The target is an ATPase with chaperone activity from Betaproteobacteria.

Target sequence: MSHDEDLHRDSQVMVPPSFVALYLRPGSSKPTDTRAHIAQRHELCEDMAQMLSEQAATQRAVLSVTEHDVLLRVGRGLLASINVFSPAEARWVLRRLAELLDWPPLPDEALAEEGGAPPA

Starting nanobody sequence: QVQLVESGGGSVQAGGSLRLSCAASGNTSRAITMGWFRQGPGKEREGVASIFKVLDSTYYTDSVKGRFTISQDNAKNTIYLQMNSLKPEDTAMYFCAGARLRSKDYLSPEEYAYWGRGTQVTVSS

The two are predicted to dock like this:
Amino acid sequence: MSHDEDLHRDSQVMVPPSFVALYLRPGSSKPTDTRAHIAQRHELCEDMAQMLSEQAATQRAVLSVTEHDVLLRVGRGLLASINVFSPAEARWVLRRLAELLDWPPLPDEALAEEGGAPPA
Amino acid sequence: QVQLVESGGGSVQAGGSLRLSCAASGNTSRAITMGWFRQGPGKEREGVASIFKVLDSTYYTDSVKGRFTISQDNAKNTIYLQMNSLKPEDTAMYFCAGARLRSKDYLSPEEYAYWGRGTQVTVSS
Repeated sequence: MSHDEDLHRDSQVMVPPSFVALYLRPGSSKPTDTRAHIAQRHELCEDMAQMLSEQAATQRAVLSVTEHDVLLRVGRGLLASINVFSPAEARWVLRRLAELLDWPPLPDEALAEEGGAPPA
Repeated sequence: QVQLVESGGGSVQAGGSLRLSCAASGNTSRAITMGWFRQGPGKEREGVASIFKVLDSTYYTDSVKGRFTISQDNAKNTIYLQMNSLKPEDTAMYFCAGARLRSKDYLSPEEYAYWGRGTQVTVSS
């Protein structure tokens, strides 16, 4: 059994263009990090979105709140995890979460109002 | 290797309370899930309480539900365990632990990569 299969950062699972874009300089198609590292980051972010999809649906039901309120809560938690996710990664996770749940995504300004970072 | 630092352990009479703290730094500040584990004399290490930090979701072993509360302060990269109504059976070395990736079992020690050195809790009858 080859050890290669345990290190398949560039194998079967394609990193979506939306995630690769987080690692491109403006106007460049050359990533700012290694392919292996970007794939590792994508795996973490996708796994987080998958785990959150289960818990977000539960939180909505338990707290009797809207889909929008759940996404705000999750978004703030992700952005507060500054040592785990970059802001760009946190926003990607949140968008991916909304996709998984088939919920309307948050408007850009919903999370940027205090941060001062305009939507790109 | 280990940058989780527990504090707040000690000796207390049955029925008393203690508050444990665990500060995370360096690589351990990146933990998405954190928890408290304990190991009593002659026993295997067992999960006590854990927290999934993004949603502030908490999980408890049955024997501590209603008595123990896990919480977090993200600004300080610290989790806490408020232990009320302590019993002699709660006597153990308490360890803080952290994991970067989602795990299937939030109370299983095998799911955690980062561990503190532990703090002793002794409850006398």

All structures and binding changes described here are computed predictions, not measurements.

The first candidate carries L101P in the binder's CDR3, where leucine only grazes the target's Leu44 and Asp47. Predicted affinity rises, and this design becomes the incumbent. Pro101 rests against Asp47, and the backbone of binder Asn74 gains a hydrogen bond to target Asn83. Proline's rigidity may steady the loop against the helix.

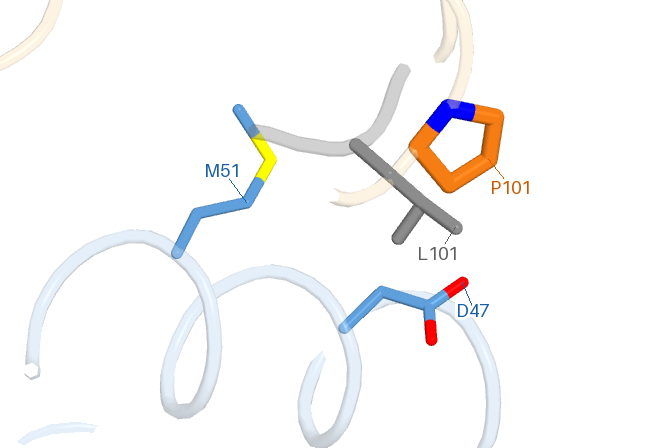
L101P near target Asp47 and Met51, with the old binder laid onto the new pose, the old side chain gray, the new one orange and target residues blue. Here and below, any dashes link polar atoms that lie close in one sampled model; the text counts only contacts that most of the models share.

P101K replaces that proline, which lies against target Asp47, with lysine. The mutation is expected to hurt, so proline stays. Lys101 finds no lasting partner, binder Arg102 loses its salt bridge to Asp47, and binder Arg30 nears the like-charged target Arg41. Losing proline's constraint may outweigh adding a positive charge near an acid.

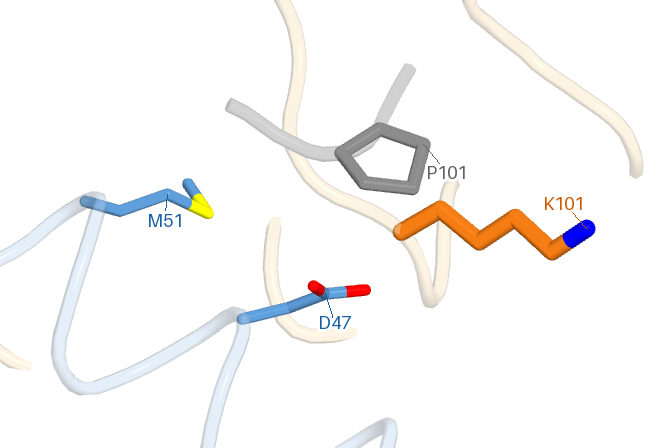
P101K beside target Asp47 and Met51.

The next candidate pairs T33V in CDR1 with V54F in CDR2. Thr33 brushes target Met51, while Val54 sits against target Met48, Gly77 and Leu78. By the model, this design is less likely to bind and is dropped. Val33 makes no steady contact, and Phe54 additionally reaches target Ser81 and Phe85. The pose shifts, parting binder Ile32 from target Val84 and binder Phe52 from target Leu52. The ring may be too bulky, though either mutation could be responsible.

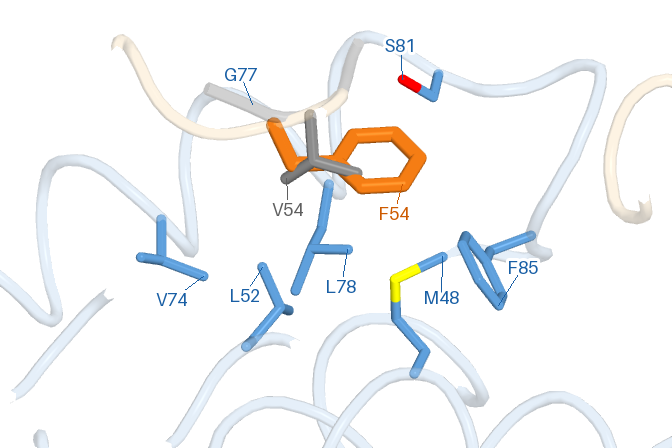
V54F among target Met48, Gly77, Leu78, Ser81 and Phe85.

T33L comes with S57T in CDR2; the original residues lightly touch target Met51 and Gln55, respectively. Predicted affinity falls, and neither is kept. Thr57 hydrogen-bonds to target Gln59, but Leu33 has no stable partner, binder Phe52 leaves Met51, and binder Arg100 takes over from Arg102 in the salt bridge with target Asp47. That rearrangement may cost more than the new bond returns.

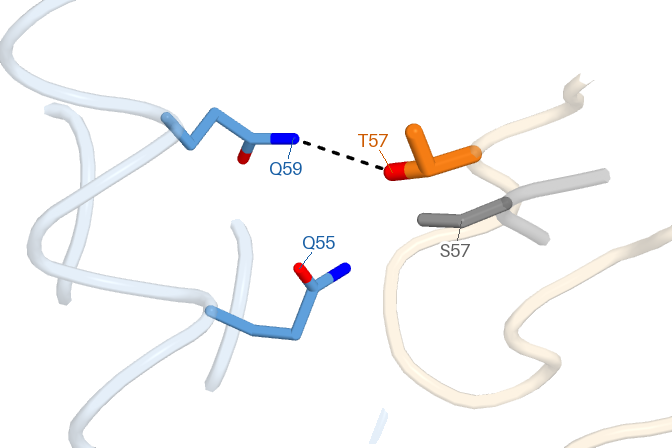
S57T beside target Gln55 and Gln59.

I32F puts an aromatic ring in CDR1, where isoleucine contacts target Met48 and Val84. Predicted affinity rises sharply, making this the incumbent. Phe32 lies across target Leu44, Asp47, Met48 and Met51. Its broad face probably covers these neighboring helical turns better than a branched side chain can.

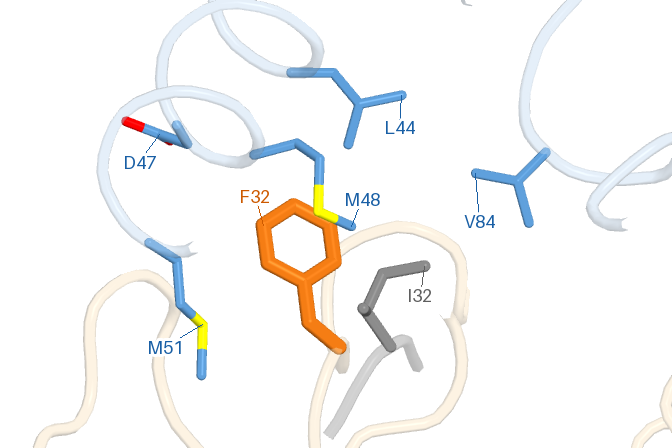
I32F with target Leu44, Asp47, Met48, Met51 and Val84.

R102G removes a CDR3 side chain that leans on target Asp47 and Gln50 and forms a salt bridge with the aspartate. This is expected to hurt, and arginine is retained. Gly102 merely skims target Met51. The lost charge pairing is a likely cause, perhaps alongside a looser loop.

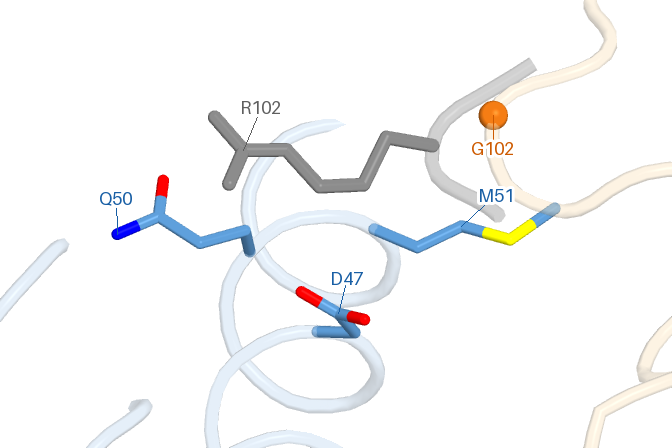
R102G near target Asp47, Gln50 and Met51.

T33K changes only the threonine that brushes target Met51. The candidate is far less likely to bind, by the model, and is set aside. Lys33 remains peripheral, while binder Phe32 trades target Asp47 for Phe85 and binder Tyr106 stops resting against target Gln55. Since the valine and leucine candidates also fared worse, Thr33 may support the positions of nearby binding residues.

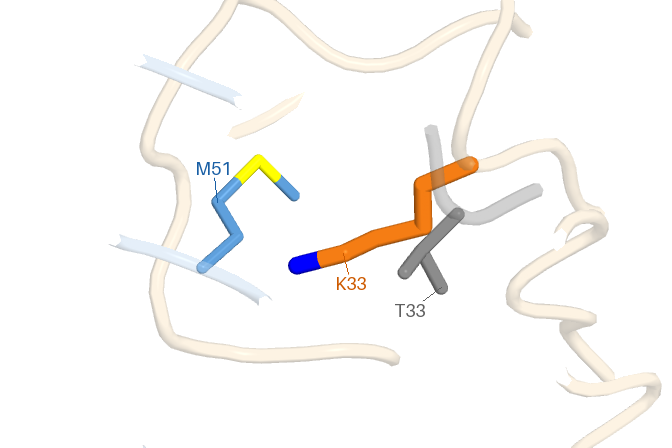
T33K beside target Met51.

Y106N shrinks a CDR3 tyrosine that both hydrogen-bonds to target Gln55 and lies against it. Predicted affinity is about the same, so the incumbent stands. Asn106 has no persistent target contact, suggesting that tyrosine's interactions bring little net benefit here.

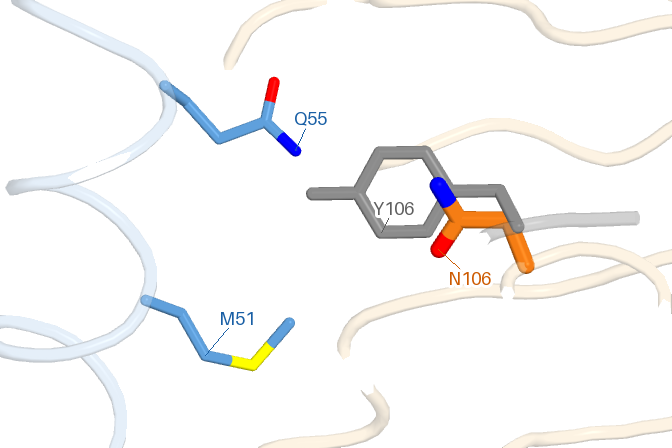
Y106N near target Met51 and Gln55.

F32M and R102I together replace the ring spanning target Leu44, Asp47, Met48 and Met51 and the arginine engaging Asp47 and Gln50. Predicted affinity falls steeply, and both are discarded. Met32 contacts target Met48 and Val84, while Ile102 only grazes target Met51 and Gln55. Reduced helix coverage and the missing salt bridge probably both matter, in unknown proportions.

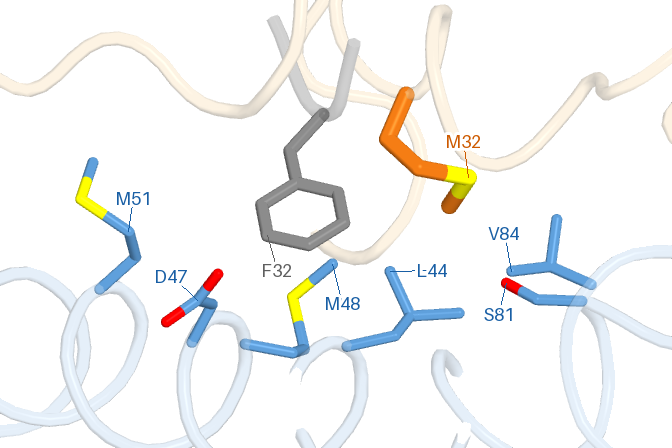
F32M with target Leu44, Asp47, Met48, Met51 and Val84.

L55W enlarges a CDR2 leucine nestled among target Leu52, Gln55, Gln59 and Val74. It is expected to hurt considerably, so leucine stays. Trp55 loses Leu52 and gains target Ala56 while keeping the other neighbors. The indole may be too large to settle where leucine fits.

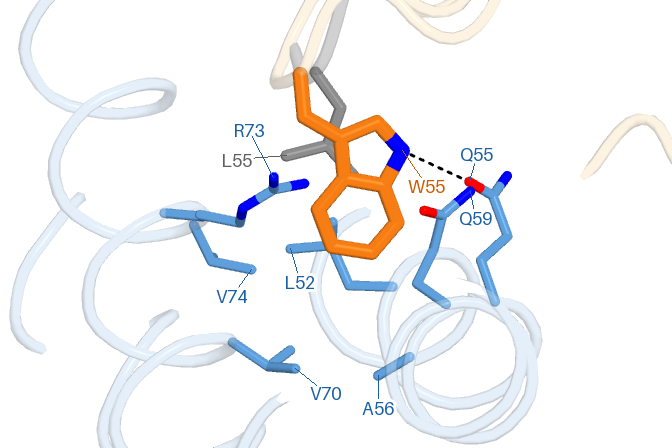
L55W among target Leu52, Gln55, Ala56, Gln59 and Val74.

Another candidate combines S57N and Y106F. Ser57 lightly touches target Gln55 and Gln59, and Tyr106 lies against Gln55 and hydrogen-bonds to it. By the model, this design is more likely to bind, and it becomes the incumbent. Asn57 hydrogen-bonds to both glutamines, while Phe106 rests on target Met51 and Gln55. An amide plausibly suits the glutamines and a nonpolar ring the methionine, but neither mutation can be credited alone.

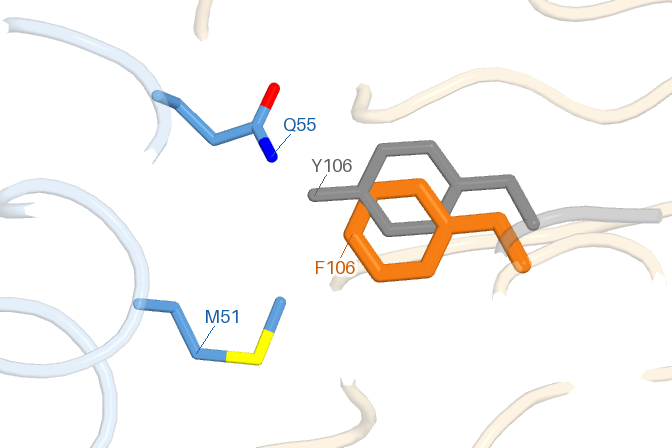
Y106F beside target Met51 and Gln55.

R102K keeps the positive charge of the arginine that contacts target Gln50 and pairs with Asp47. Predicted affinity drops sharply, and the incumbent holds. Lys102 preserves the salt bridge but loses Gln50, while the backbone of binder Leu55 gains a hydrogen bond to target Gln59. Arginine's flat guanidinium group may fit better, although these contacts hardly explain so large a loss.

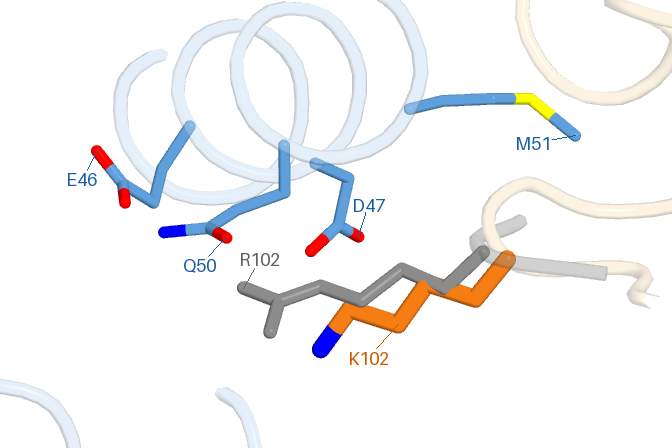
R102K near target Glu46, Asp47, Gln50 and Met51.

S103G trims a CDR3 serine that only skims target Met51. The mutation is expected to hurt and is not adopted. Gly103 skims the same residue, and binder Lys104 gains contact with target Glu54. The contacts offer no clear explanation; added loop flexibility is one possibility.

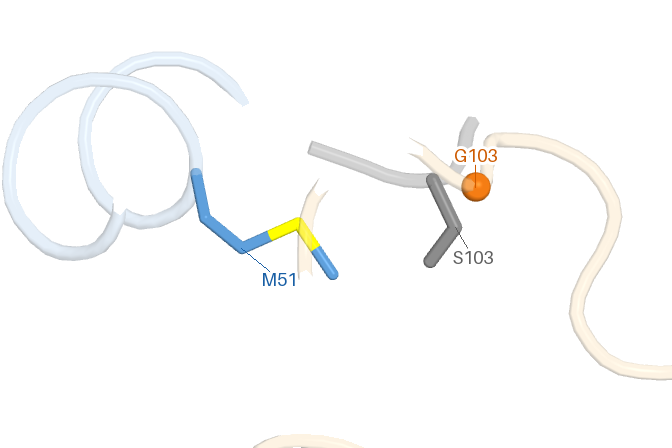
S103G beside target Met51.

F32I restores the starting residue in place of the ring covering target Leu44, Asp47, Met48 and Met51. The model makes this candidate much less likely to bind, so phenylalanine remains. Ile32 returns to target Met48 and Val84, and binder Leu55 loses target Gln59. The reversal supports the idea that aromatic coverage of this helix matters.

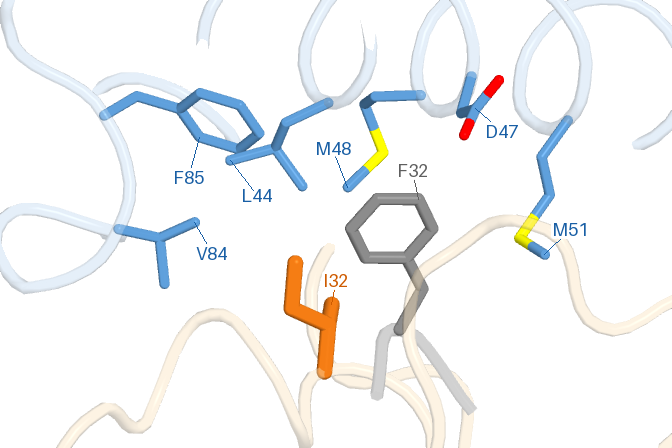
F32I with target Leu44, Asp47, Met48, Met51 and Val84.

R102G is now tried with Asn57 and Phe106 present, again removing arginine from target Asp47 and Gln50. Predicted affinity falls a long way, and the mutation is rejected. Gly102 only brushes target Met51, and this time binder Pro101 also loses Asp47, which may explain the heavier penalty.

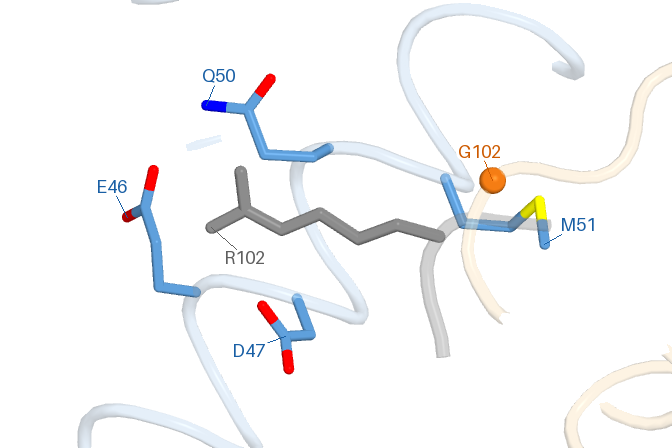
R102G near target Glu46, Asp47, Gln50 and Met51.

R102N substitutes a neutral amide for the same arginine at target Asp47 and Gln50. It is expected to hurt, leaving the incumbent in place. Asn102 makes just a glancing contact with target Met51, while binder Lys104 settles against target Glu54. Asparagine seems to lack the necessary reach and charge, though lysine's poorer showing warns that charge alone is insufficient.

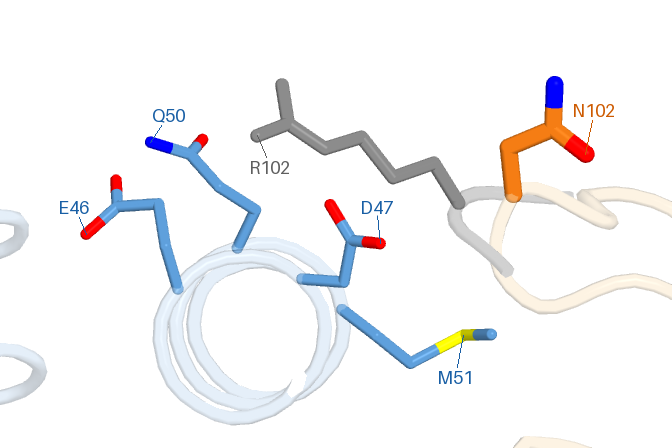
R102N near target Glu46, Asp47, Gln50 and Met51.

F52M swaps a CDR2 ring touching target Met48, Met51, Leu52 and Gln55 for a flexible chain. Predicted affinity declines, and the ring is kept. Met52 holds only Met51 and Leu52, and binder Leu55 loses target Gln59. Methionine is hydrophobic but probably too narrow to cover this patch.

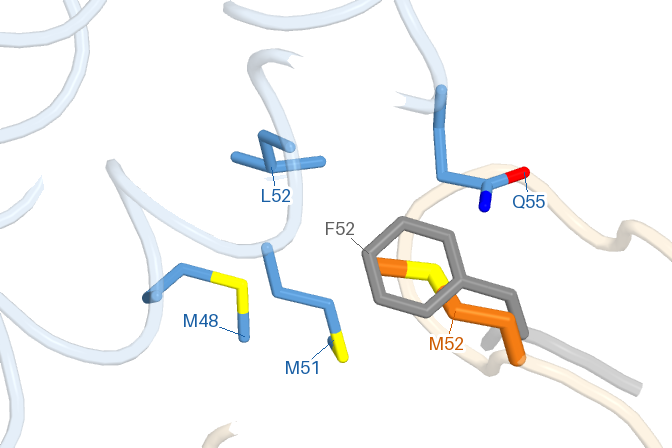
F52M among target Met48, Met51, Leu52 and Gln55.

L55N places a similarly sized polar residue where leucine meets target Leu52, Gln55, Gln59 and Val74. This candidate is far less likely to bind, by the model, and is dropped. Asn55 hydrogen-bonds to Gln55 and makes a backbone hydrogen bond with target Arg73. Meanwhile, binder Tyr59 loses its bond to Gln55, and binder Lys104 its salt bridge to target Glu54. The new bonds apparently cannot replace leucine's hydrophobic fit.

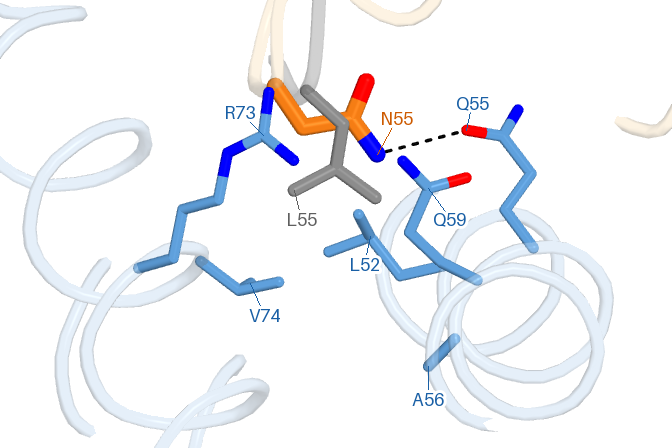
L55N among target Leu52, Gln55, Gln59, Arg73 and Val74.

The best design carries I32F, S57N, L101P and Y106F, and is predicted to be far more likely to bind than the starting nanobody.

Final sequence: QVQLVESGGGSVQAGGSLRLSCAASGNTSRAFTMGWFRQGPGKEREGVASIFKVLDNTYYTDSVKGRFTISQDNAKNTIYLQMNSLKPEDTAMYFCAGARPRSKDFLSPEEYAYWGRGTQVTVSS

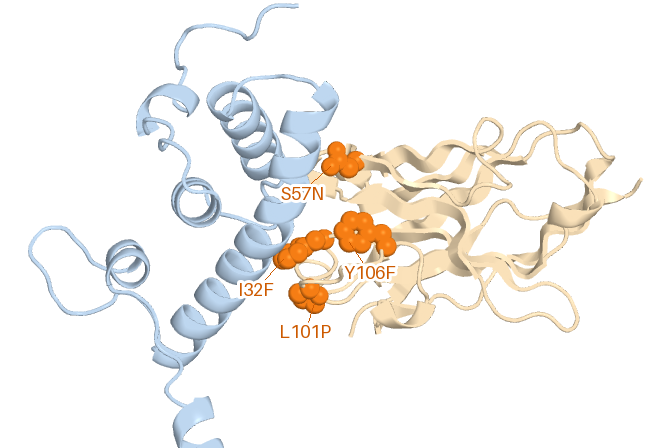
The final complex, with the target pale blue, the binder pale orange and the side chains changed by I32F, S57N, L101P and Y106F as orange spheres.

For this target, the predictions favor aromatic coverage of the helical surface around its Met48 and Met51, supplied by binder Phe32 and Phe52. Beside these rings, they favor moderately sized aliphatic residues, with binder Val54 facing target Gly77 and Leu78, and binder Leu55 facing target Leu52 and Val74.

Around that hydrophobic core, they favor arginine specifically at binder position 102, against target Asp47 and Gln50, with proline just before it. Binder Asn57 and Tyr59 supply hydrogen bonds to the target's glutamines, and binder Lys104 pairs with target Glu54. The benefit of binder Asn57 and Phe106 is supported only as a pair.

The predictions argue against giving up the rings at binder positions 32 and 52, placing a bulky or polar residue at 55, or replacing Arg102, even with lysine. They also favor leaving binder Thr33 and Ser103 alone, however little these residues touch the target.